The binder covered a patch of helices and loops near the amino terminus of a bacterial nucleotidyl transferase of the AbiEii/AbiGii toxin family. This surface mixed nonpolar side chains with exposed backbone and had charged residues at its rim.

Target sequence: MLKEISIKVNKILNSKKVDYFIIGRIAVACWGNPVTTLNMDIVISIKKGLEELLDEFAKVGFKFEKERTYKKLMDGKPAKLWYKEDFSIDLRIVRFTIDFESLSSAKKIKIWNNEWKIAAPEELIIYKLGSAKSRDWEDIKSILRNKTIKLDWDRMEYLAKTLQDEFEKNFLKKYEKLRNMRGNY

Starting binder, a 91-residue minibinder: MDEADEFIKERIDRLLRQTRRVESPKSVEQVAFVALIIAARLLSDPDYVDANIDNFLKSLERLTELAKKHGLDTDELEEVYDALIKLKKKQ

Modelled complex:
Amino acid sequence: MLKEISIKVNKILNSKKVDYFIIGRIAVACWGNPVTTLNMDIVISIKKGLEELLDEFAKVGFKFEKERTYKKLMDGKPAKLWYKEDFSIDLRIVRFTIDFESLSSAKKIKIWNNEWKIAAPEELIIYKLGSAKSRDWEDIKSILRNKTIKLDWDRMEYLAKTLQDEFEKNFLKKYEKLRNMRGNY
Amino acid sequence: MDEADEFIKERIDRLLRQTRRVESPKSVEQVAFVALIIAARLLSDPDYVDANIDNFLKSLERLTELAKKHGLDTDELEEVYDALIKLKKKQ
């Protein structure tokens, strides 16, 4: 079921030439602890054809209220699409500077014989910092422990500054907490 | 063993523990997805394919057995297993 759904999602995004990247727990499994999920978090770049894209998801069996979903996405909010009872995707449209940076910096990974674009570890950490619940801190720490990669801390500081300006007034304070943990990993 | 090798070993050990707890077809699919993510990372950096890989290969074997028991598709788990075996021999 998860394999089938993932292939369907990948084919829809590629056939409509939608630029995208994956965040959330799937991206954590790439860079940090091997966490499991039944939810796929996708950020898409789309200027035209959003209704057609939603129609394609409906054709392959995703359940959602089309008018409400369209409105949420156009208002810059995430929208959930269900497949059967327990698999879901969360879609949102690129909106912030970090989203546009992520389109360029996303890493390509082959899963189930399909290429997937996964948020780079720097952006993933900064996305997680924005929501910063205790599970998000556990995910961040697992990425900091990943010594197979070299994190670009100057780039993360840049990303944090753009989010402070665009979205959350206390973001740099959260980033300073992260930076103070750097030497522990 | 360096810090990168320790990280890879810890990820593989966590995966192996997860495979021991798997009880349902859905859980098998979830853990297999994570295993395929780890495999994709290992195959993209072949310099880390060494003795650390043996426990990962054991995890793939167990997931393949569990998938067969539940009537799930095993093709990609077997493909990844074969690719890692070939890569290990080249090292």
């Amino acid at each position: 079921m998860l394999k089938e759904i993932s292939i369907k999602v990948n084919k829809i995004l590629n056939s409509k030439k939608v630029d995208y990247f994956i965040i959330g727990r799937i991206a954590v499994a790439c860079w940090g602890n091997p966490v499991t999920t039944l939810n796929m978090d996708i950020v898409i770049s789309i200027k035209k054809g959003l209704e057609e894209l939603l129609d394609e998801f409906a054709k392959v069996g995703f359940k959602f209220e089309k008018e409400r979903t369209y409105k949420k996405l156009m208002d810059g909010k995430p929208a959930k699409l269900w497949y059967k009872e327990d698999f879901s995707i969360d879609l949102r449209i690129v909106r912030f500077t970090i989203d546009f940076e992520s389109l360029s910096s996303a890493k390509k990974i082959k899963i189930w014989n399909n290429e997937w674009k996964i948020a780079a570890p720097e952006e993933l950490i900064i996305y997680k910092l924005g929501s910063a619940k205790s599970r998000d801190w556990e995910d961040i720490k697992s990425i900091l422990r990943n010594k197979t990669i070299k994190l670009d801390w100057d780039r993360m500081e840049y990303l944090a500054k753009t989010l402070q300006d665009e979205f959350e007034k206390n973001f740099l304070k959260k980033y300073e907490k992260l930076r103070n943990m750097r030497g522990n990993y | 063993m360096d810090e990168a090798d320790e990280f890879i070993k810890e990820r593989i050990d966590r995966l192996l523990r997860q495979t021991r707890r798997v009880e349902s077809p859905k859980s098998v699919e979830q853990v297999a997805f994570v295993a395929l993510i780890i495999a994709a990372r290992l195959l993209s950096d072949p310099d880390y394919v060494d003795a650390n890989i043996d426990n990962f290969l054991k995890s793939l074997e167990r997931l393949t057995e569990l998938a067969k028991k539940h009537g799930l598709d095993t093709d990609e788990l077997e493909e990844v297993y074969d690719a890692l075996i070939k890569l290990k021999k080249k090292q």

All structures and binding effects described here were computed, and none was measured.

The first mutant combined E3->P, in binder helix 1 against target K147, with A83->E, away from the interface. Predicted binding was stronger, and this became the running best. P3 still touched target K147 and E83 made no lasting contact, so the contacts did not explain the gain.

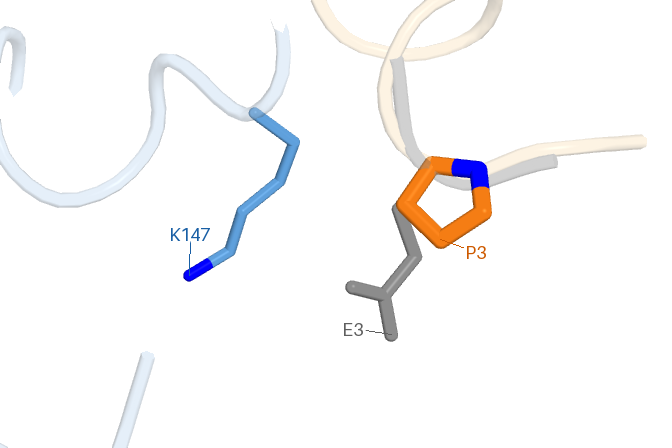
E3->P beside target K147, with the old side chain gray, the new one orange and target residues blue. Only one of the repeated predictions is pictured each time, with dashes for its possible hydrogen bonds; the text follows the consensus of the predictions, so the two can differ.

Two mutations in helix 2 followed. E29->R replaced a glutamate hydrogen-bonded to the backbone of target M1, and R41->Y an arginine lying against target W31. Predicted binding was much weaker. R29 turned to target L38 and D86, Y41 met target I109, and helix 1 lost contact with target T148. Giving up the original anchors may have let the binder shift.

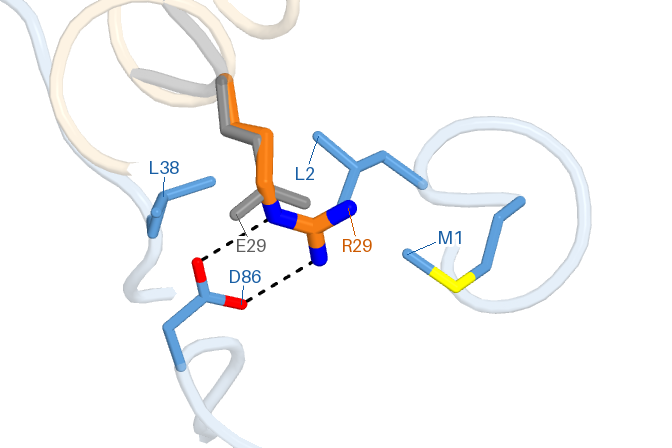
E29->R with target M1, L2, L38 and D86, the old binder overlaid on the new pose.

F7->Y altered a ring resting on target G32, R145 and N146, while L36->E replaced a leucine against target I111 and W112. The pair made predicted binding far weaker, and the mutant could not be placed reliably. Either a hydroxyl in a close fit or a charge against nonpolar side chains could have been responsible.

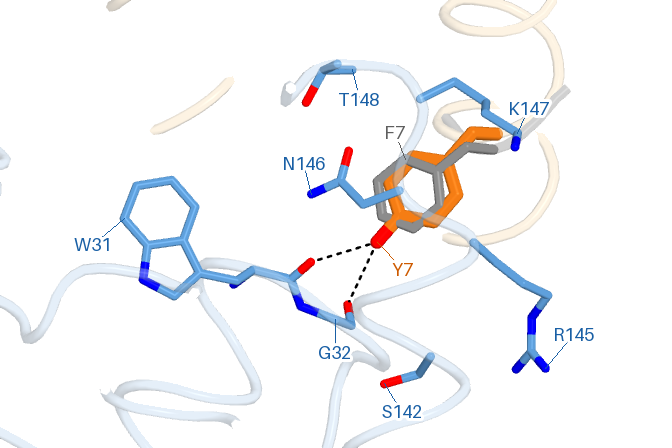
F7->Y among target G32, R145, N146 and their neighbors.

In helix 1, P3->M and A4->G changed residues that both touched target K147, with A4 also reaching target T148. Predicted binding weakened sharply. M3 kept its contact, but G4 only grazed the target. Glycine removed a methyl group and tends to destabilize helices, a plausible cause, though it was not tested alone.

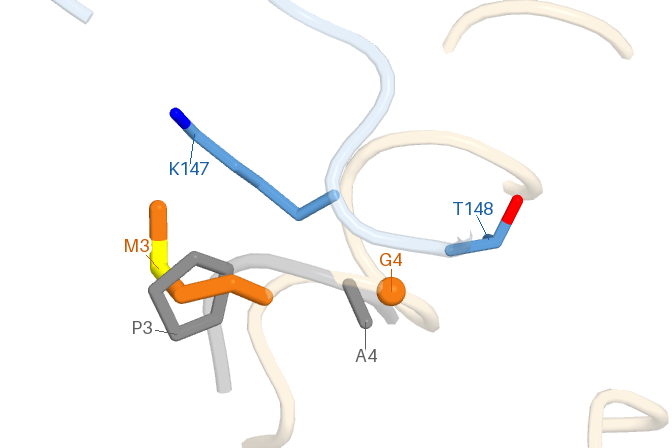
A4->G and P3->M beside target K147 and T148.

The next mutant carried L15->R, where leucine had brushed target P34, and E76->N, where glutamate in helix 4 had lain against target W112. Much weaker predicted binding resulted, with no dependable docking arrangement. The added positive charge or the lost negative one may have mattered, but no contacts were available to tell.

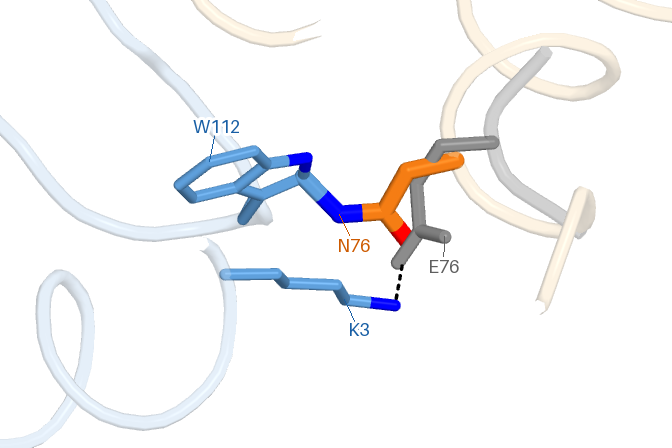
E76->N near target K3 and W112.

I37->M, I38->F and D73->Y came together. Binder I37 had fitted against target A29, C30 and I111, I38 had skimmed target P34, and D73 had formed a salt bridge with target K3. Predicted binding was far weaker. M37 traded target C30 for I26, F38 found no stable partner, and Y73 touched target K3 without pairing with its charge. Altered packing and the lost bridge were both possible causes.

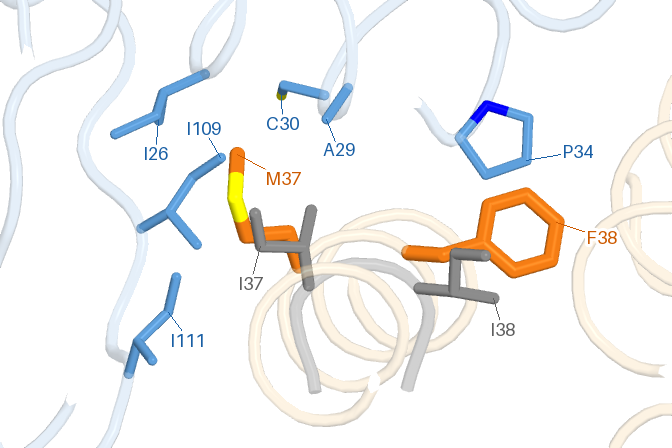
I37->M and I38->F near target I26, A29, C30, P34 and I111.

V34->L enlarged a helix 2 residue on target P34 and T36, and D45->V changed a loop residue with no regular target contact. With stronger predicted binding, this mutant became the running best. L34 also reached target V35, and binder I38 settled against target P34, while V45 made no persistent contact. Fuller nonpolar coverage of this target loop was the likeliest explanation.

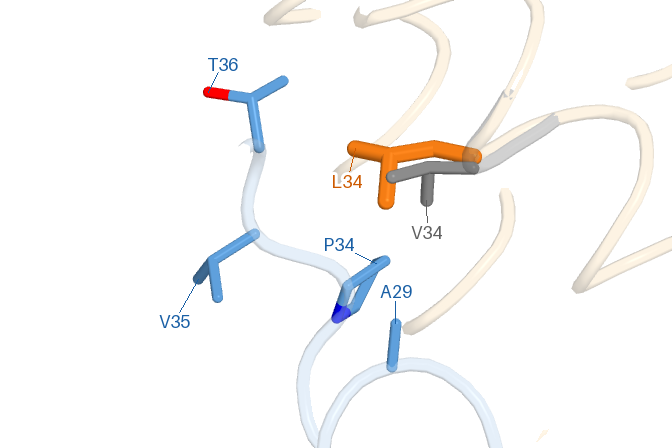
V34->L with target A29, P34, V35 and T36.

F7->W revisited the ring on target G32, R145 and N146, alongside Q30->E at a glutamine against target T36 and L38. Predicted binding became much weaker. W7 additionally reached target W31 and T148, and E30 kept the same partners. However, binder R14 lost its hydrogen bond to target N33, and binder I37 left target I111. The bulkier ring may have displaced the helices, or the new charge may have been costly to bury.

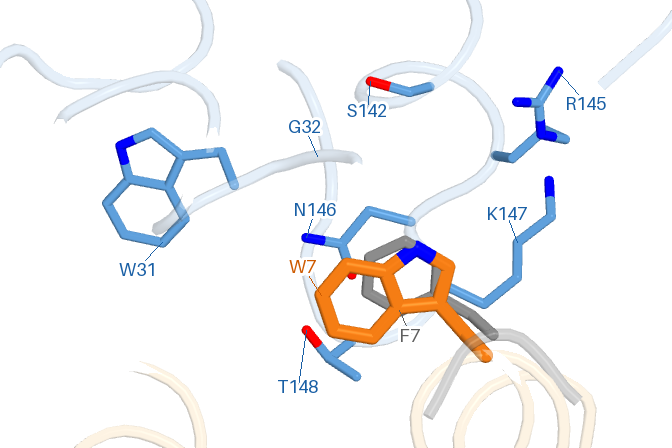
F7->W among target W31, G32, R145, N146 and T148.

P46->G and D47->H changed loop residues lacking steady target contacts, while E76->D shortened a side chain that bridged to target K3 and touched target W112. Predicted binding was stronger, and all three mutations entered the running best. D76 preserved both interactions, and binder V45 replaced binder Y48 against target T148. A rearranged loop may have helped, although no mutation could be credited individually.

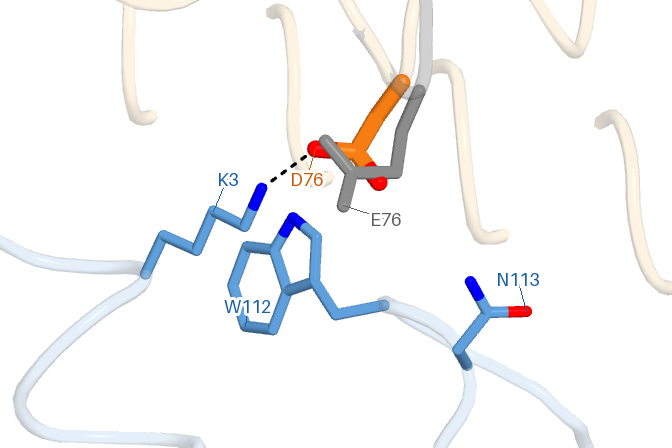
E76->D with target K3, W112 and N113.

R11->K, Q18->K and E29->I each replaced a residue hydrogen-bonded to target backbone: R11 to A29 and G32, Q18 to P34, and E29 to M1 and L2. This mutant had far weaker predicted binding. K11 kept its bonds and added one to target C30, whereas K18 barely reached the target and I29 offered only packing. The bridge from binder D73 to target K3 also vanished. Isoleucine's inability to accept hydrogen bonds probably contributed.

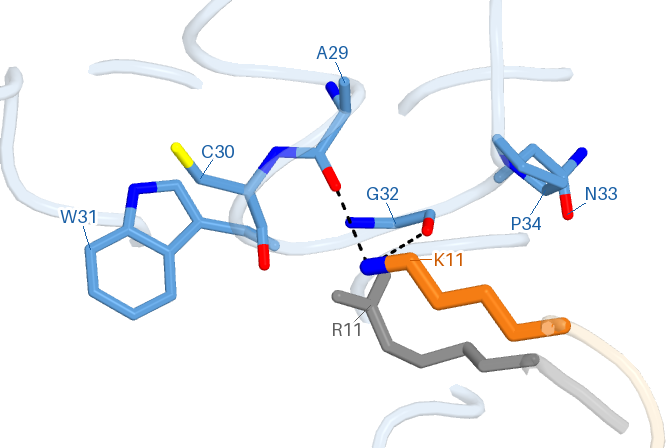
R11->K beside the target segment from A29 to P34.

E29->I was then paired with R11->V, again replacing the residues bonded to the backbone of target M1 and L2 and of target A29 and G32. Once more, predicted binding was much weaker. V11 merely touched target P34, and I29 target L2. Neither side chain could hydrogen-bond, which likely left those backbone groups poorly satisfied.

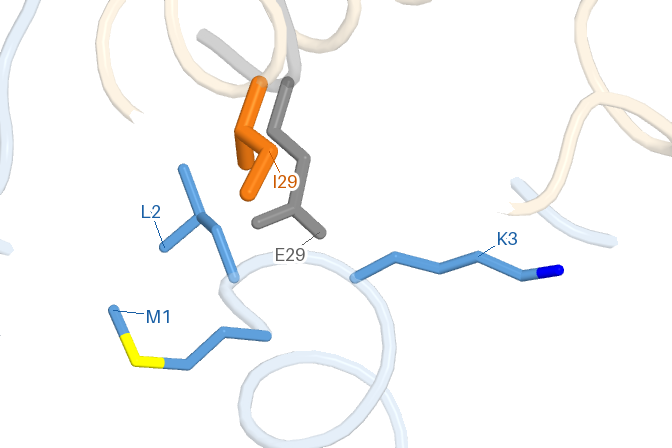
E29->I beside target M1, L2 and K3.

Another mutant joined E29->R, at the same link to target M1 and L2, with V45->A, at the loop contact with target T148. Predicted binding weakened greatly. R29 formed salt bridges with target E85 and D86, A45 lost its contact, and helix 1 loosened its hold on target G32, K147 and T148. As before, arginine appeared to draw the binder into a different position, and the new bridges did not compensate.

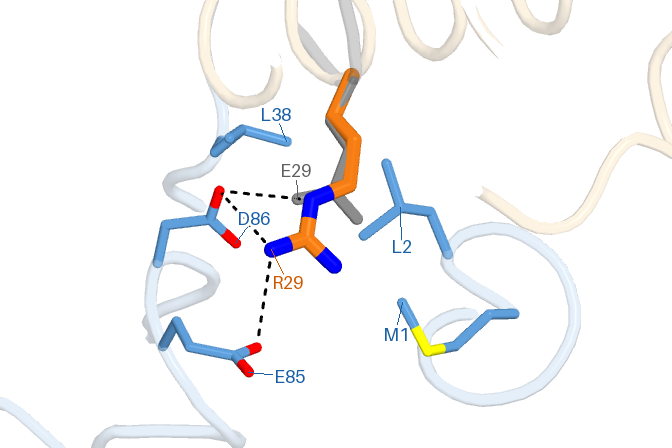
E29->R with target M1, L2, L38, E85 and D86, the old binder overlaid on the new pose.

F7->L removed the ring from target G32, R145 and N146, and R41->Y replaced the arginine against target C30 and W31. Predicted binding was far weaker, and no trustworthy placement emerged. Leucine may have fitted the site less well than phenylalanine, but Y41 had also appeared in an earlier weakened mutant, so the cause stayed uncertain.

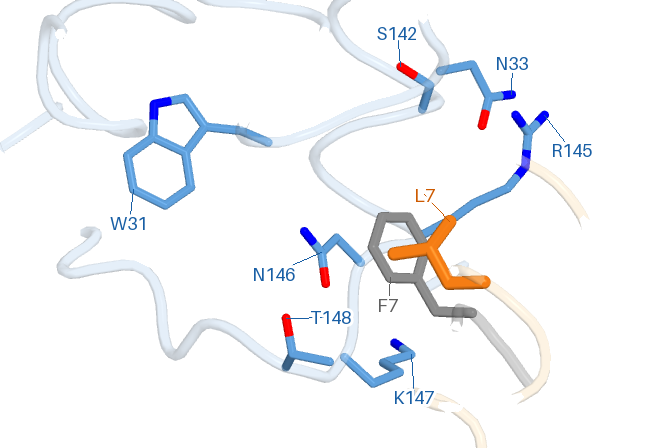
F7->L near target W31, N33, R145 and N146.

R14->A shortened a side chain on target P34, and A40->T enlarged one just within reach of target K110. Predicted binding came out weaker. A14 still touched target P34, while T40 met target I109 and hydrogen-bonded to the backbone of target K110. These added contacts did not explain the decline, which may have reflected the loss of arginine's long polar side chain.

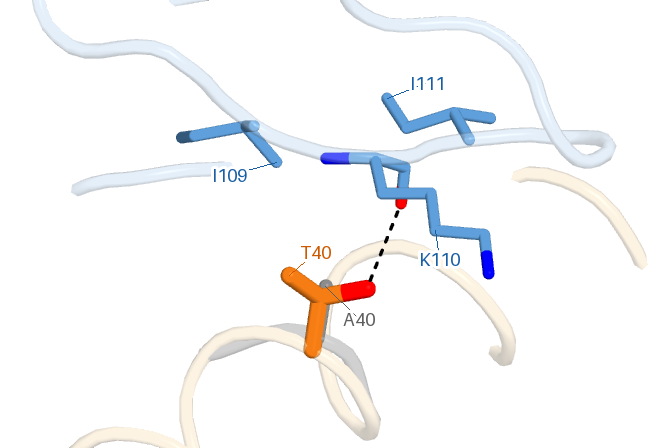
A40->T beside target I109, K110 and I111.

Q18->K returned, replacing the glutamine bonded to the backbone of target P34, together with K26->R at a salt bridge to target D86. Predicted binding was stronger, giving a new running best. K18 only brushed target P34 and T36, while R26 kept the bridge and lay against target M1 and L38. Arginine's broader tip plausibly supplied the gain, and the Q18 hydrogen bond appeared dispensable.

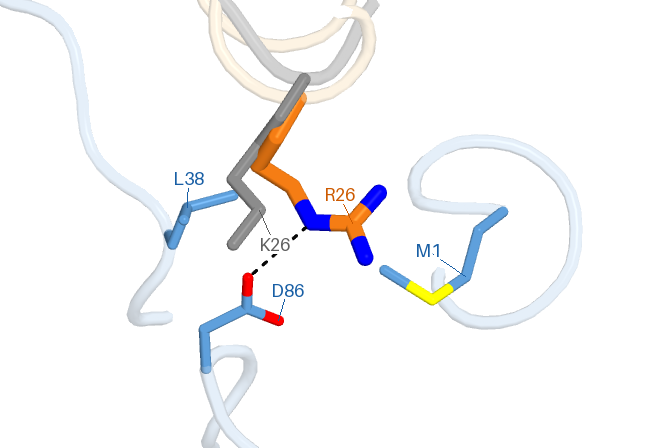
K26->R with target M1, L38 and D86.

This mutant was the best overall, with a confidently modelled interface and much stronger predicted binding than the start. It carried E3->P, Q18->K, K26->R, V34->L, D45->V, P46->G, D47->H, E76->D and A83->E.

Final sequence: MDPADEFIKERIDRLLRKTRRVESPRSVEQVAFLALIIAARLLSVGHYVDANIDNFLKSLERLTELAKKHGLDTDDLEEVYDELIKLKKKQ

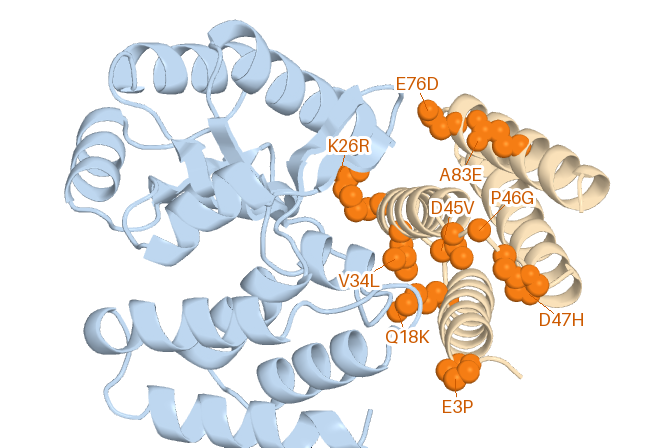
The final complex, with the target pale blue, the binder pale orange and side chains differing from the start shown as orange spheres.

The predictions favored a nonpolar center on binder helix 2, with F33, L36 and I37 covering target L2, I26, A29, C30, I111 and W112, and leucine at 34 on target P34 to T36. On helix 1, they favored phenylalanine at 7, alanine at 4 against target K147 and T148, and arginine at 11 to bond with the backbone of target A29 and G32. At the rim, they favored glutamate at binder 29 for the target's amino-terminal backbone, arginine at 26 for target D86, and acidic residues at 73 and 76 for target K3.

Because mutations always came in groups, the warnings were tentative. Predicted binding was weaker in every mutant that replaced binder F7 or E29, put tyrosine at 41 or glycine at 4, introduced an acid at 30 or 36, or removed one from 73 or 76. Extra contacts were no guarantee of stronger predicted binding, particularly when existing ones were lost.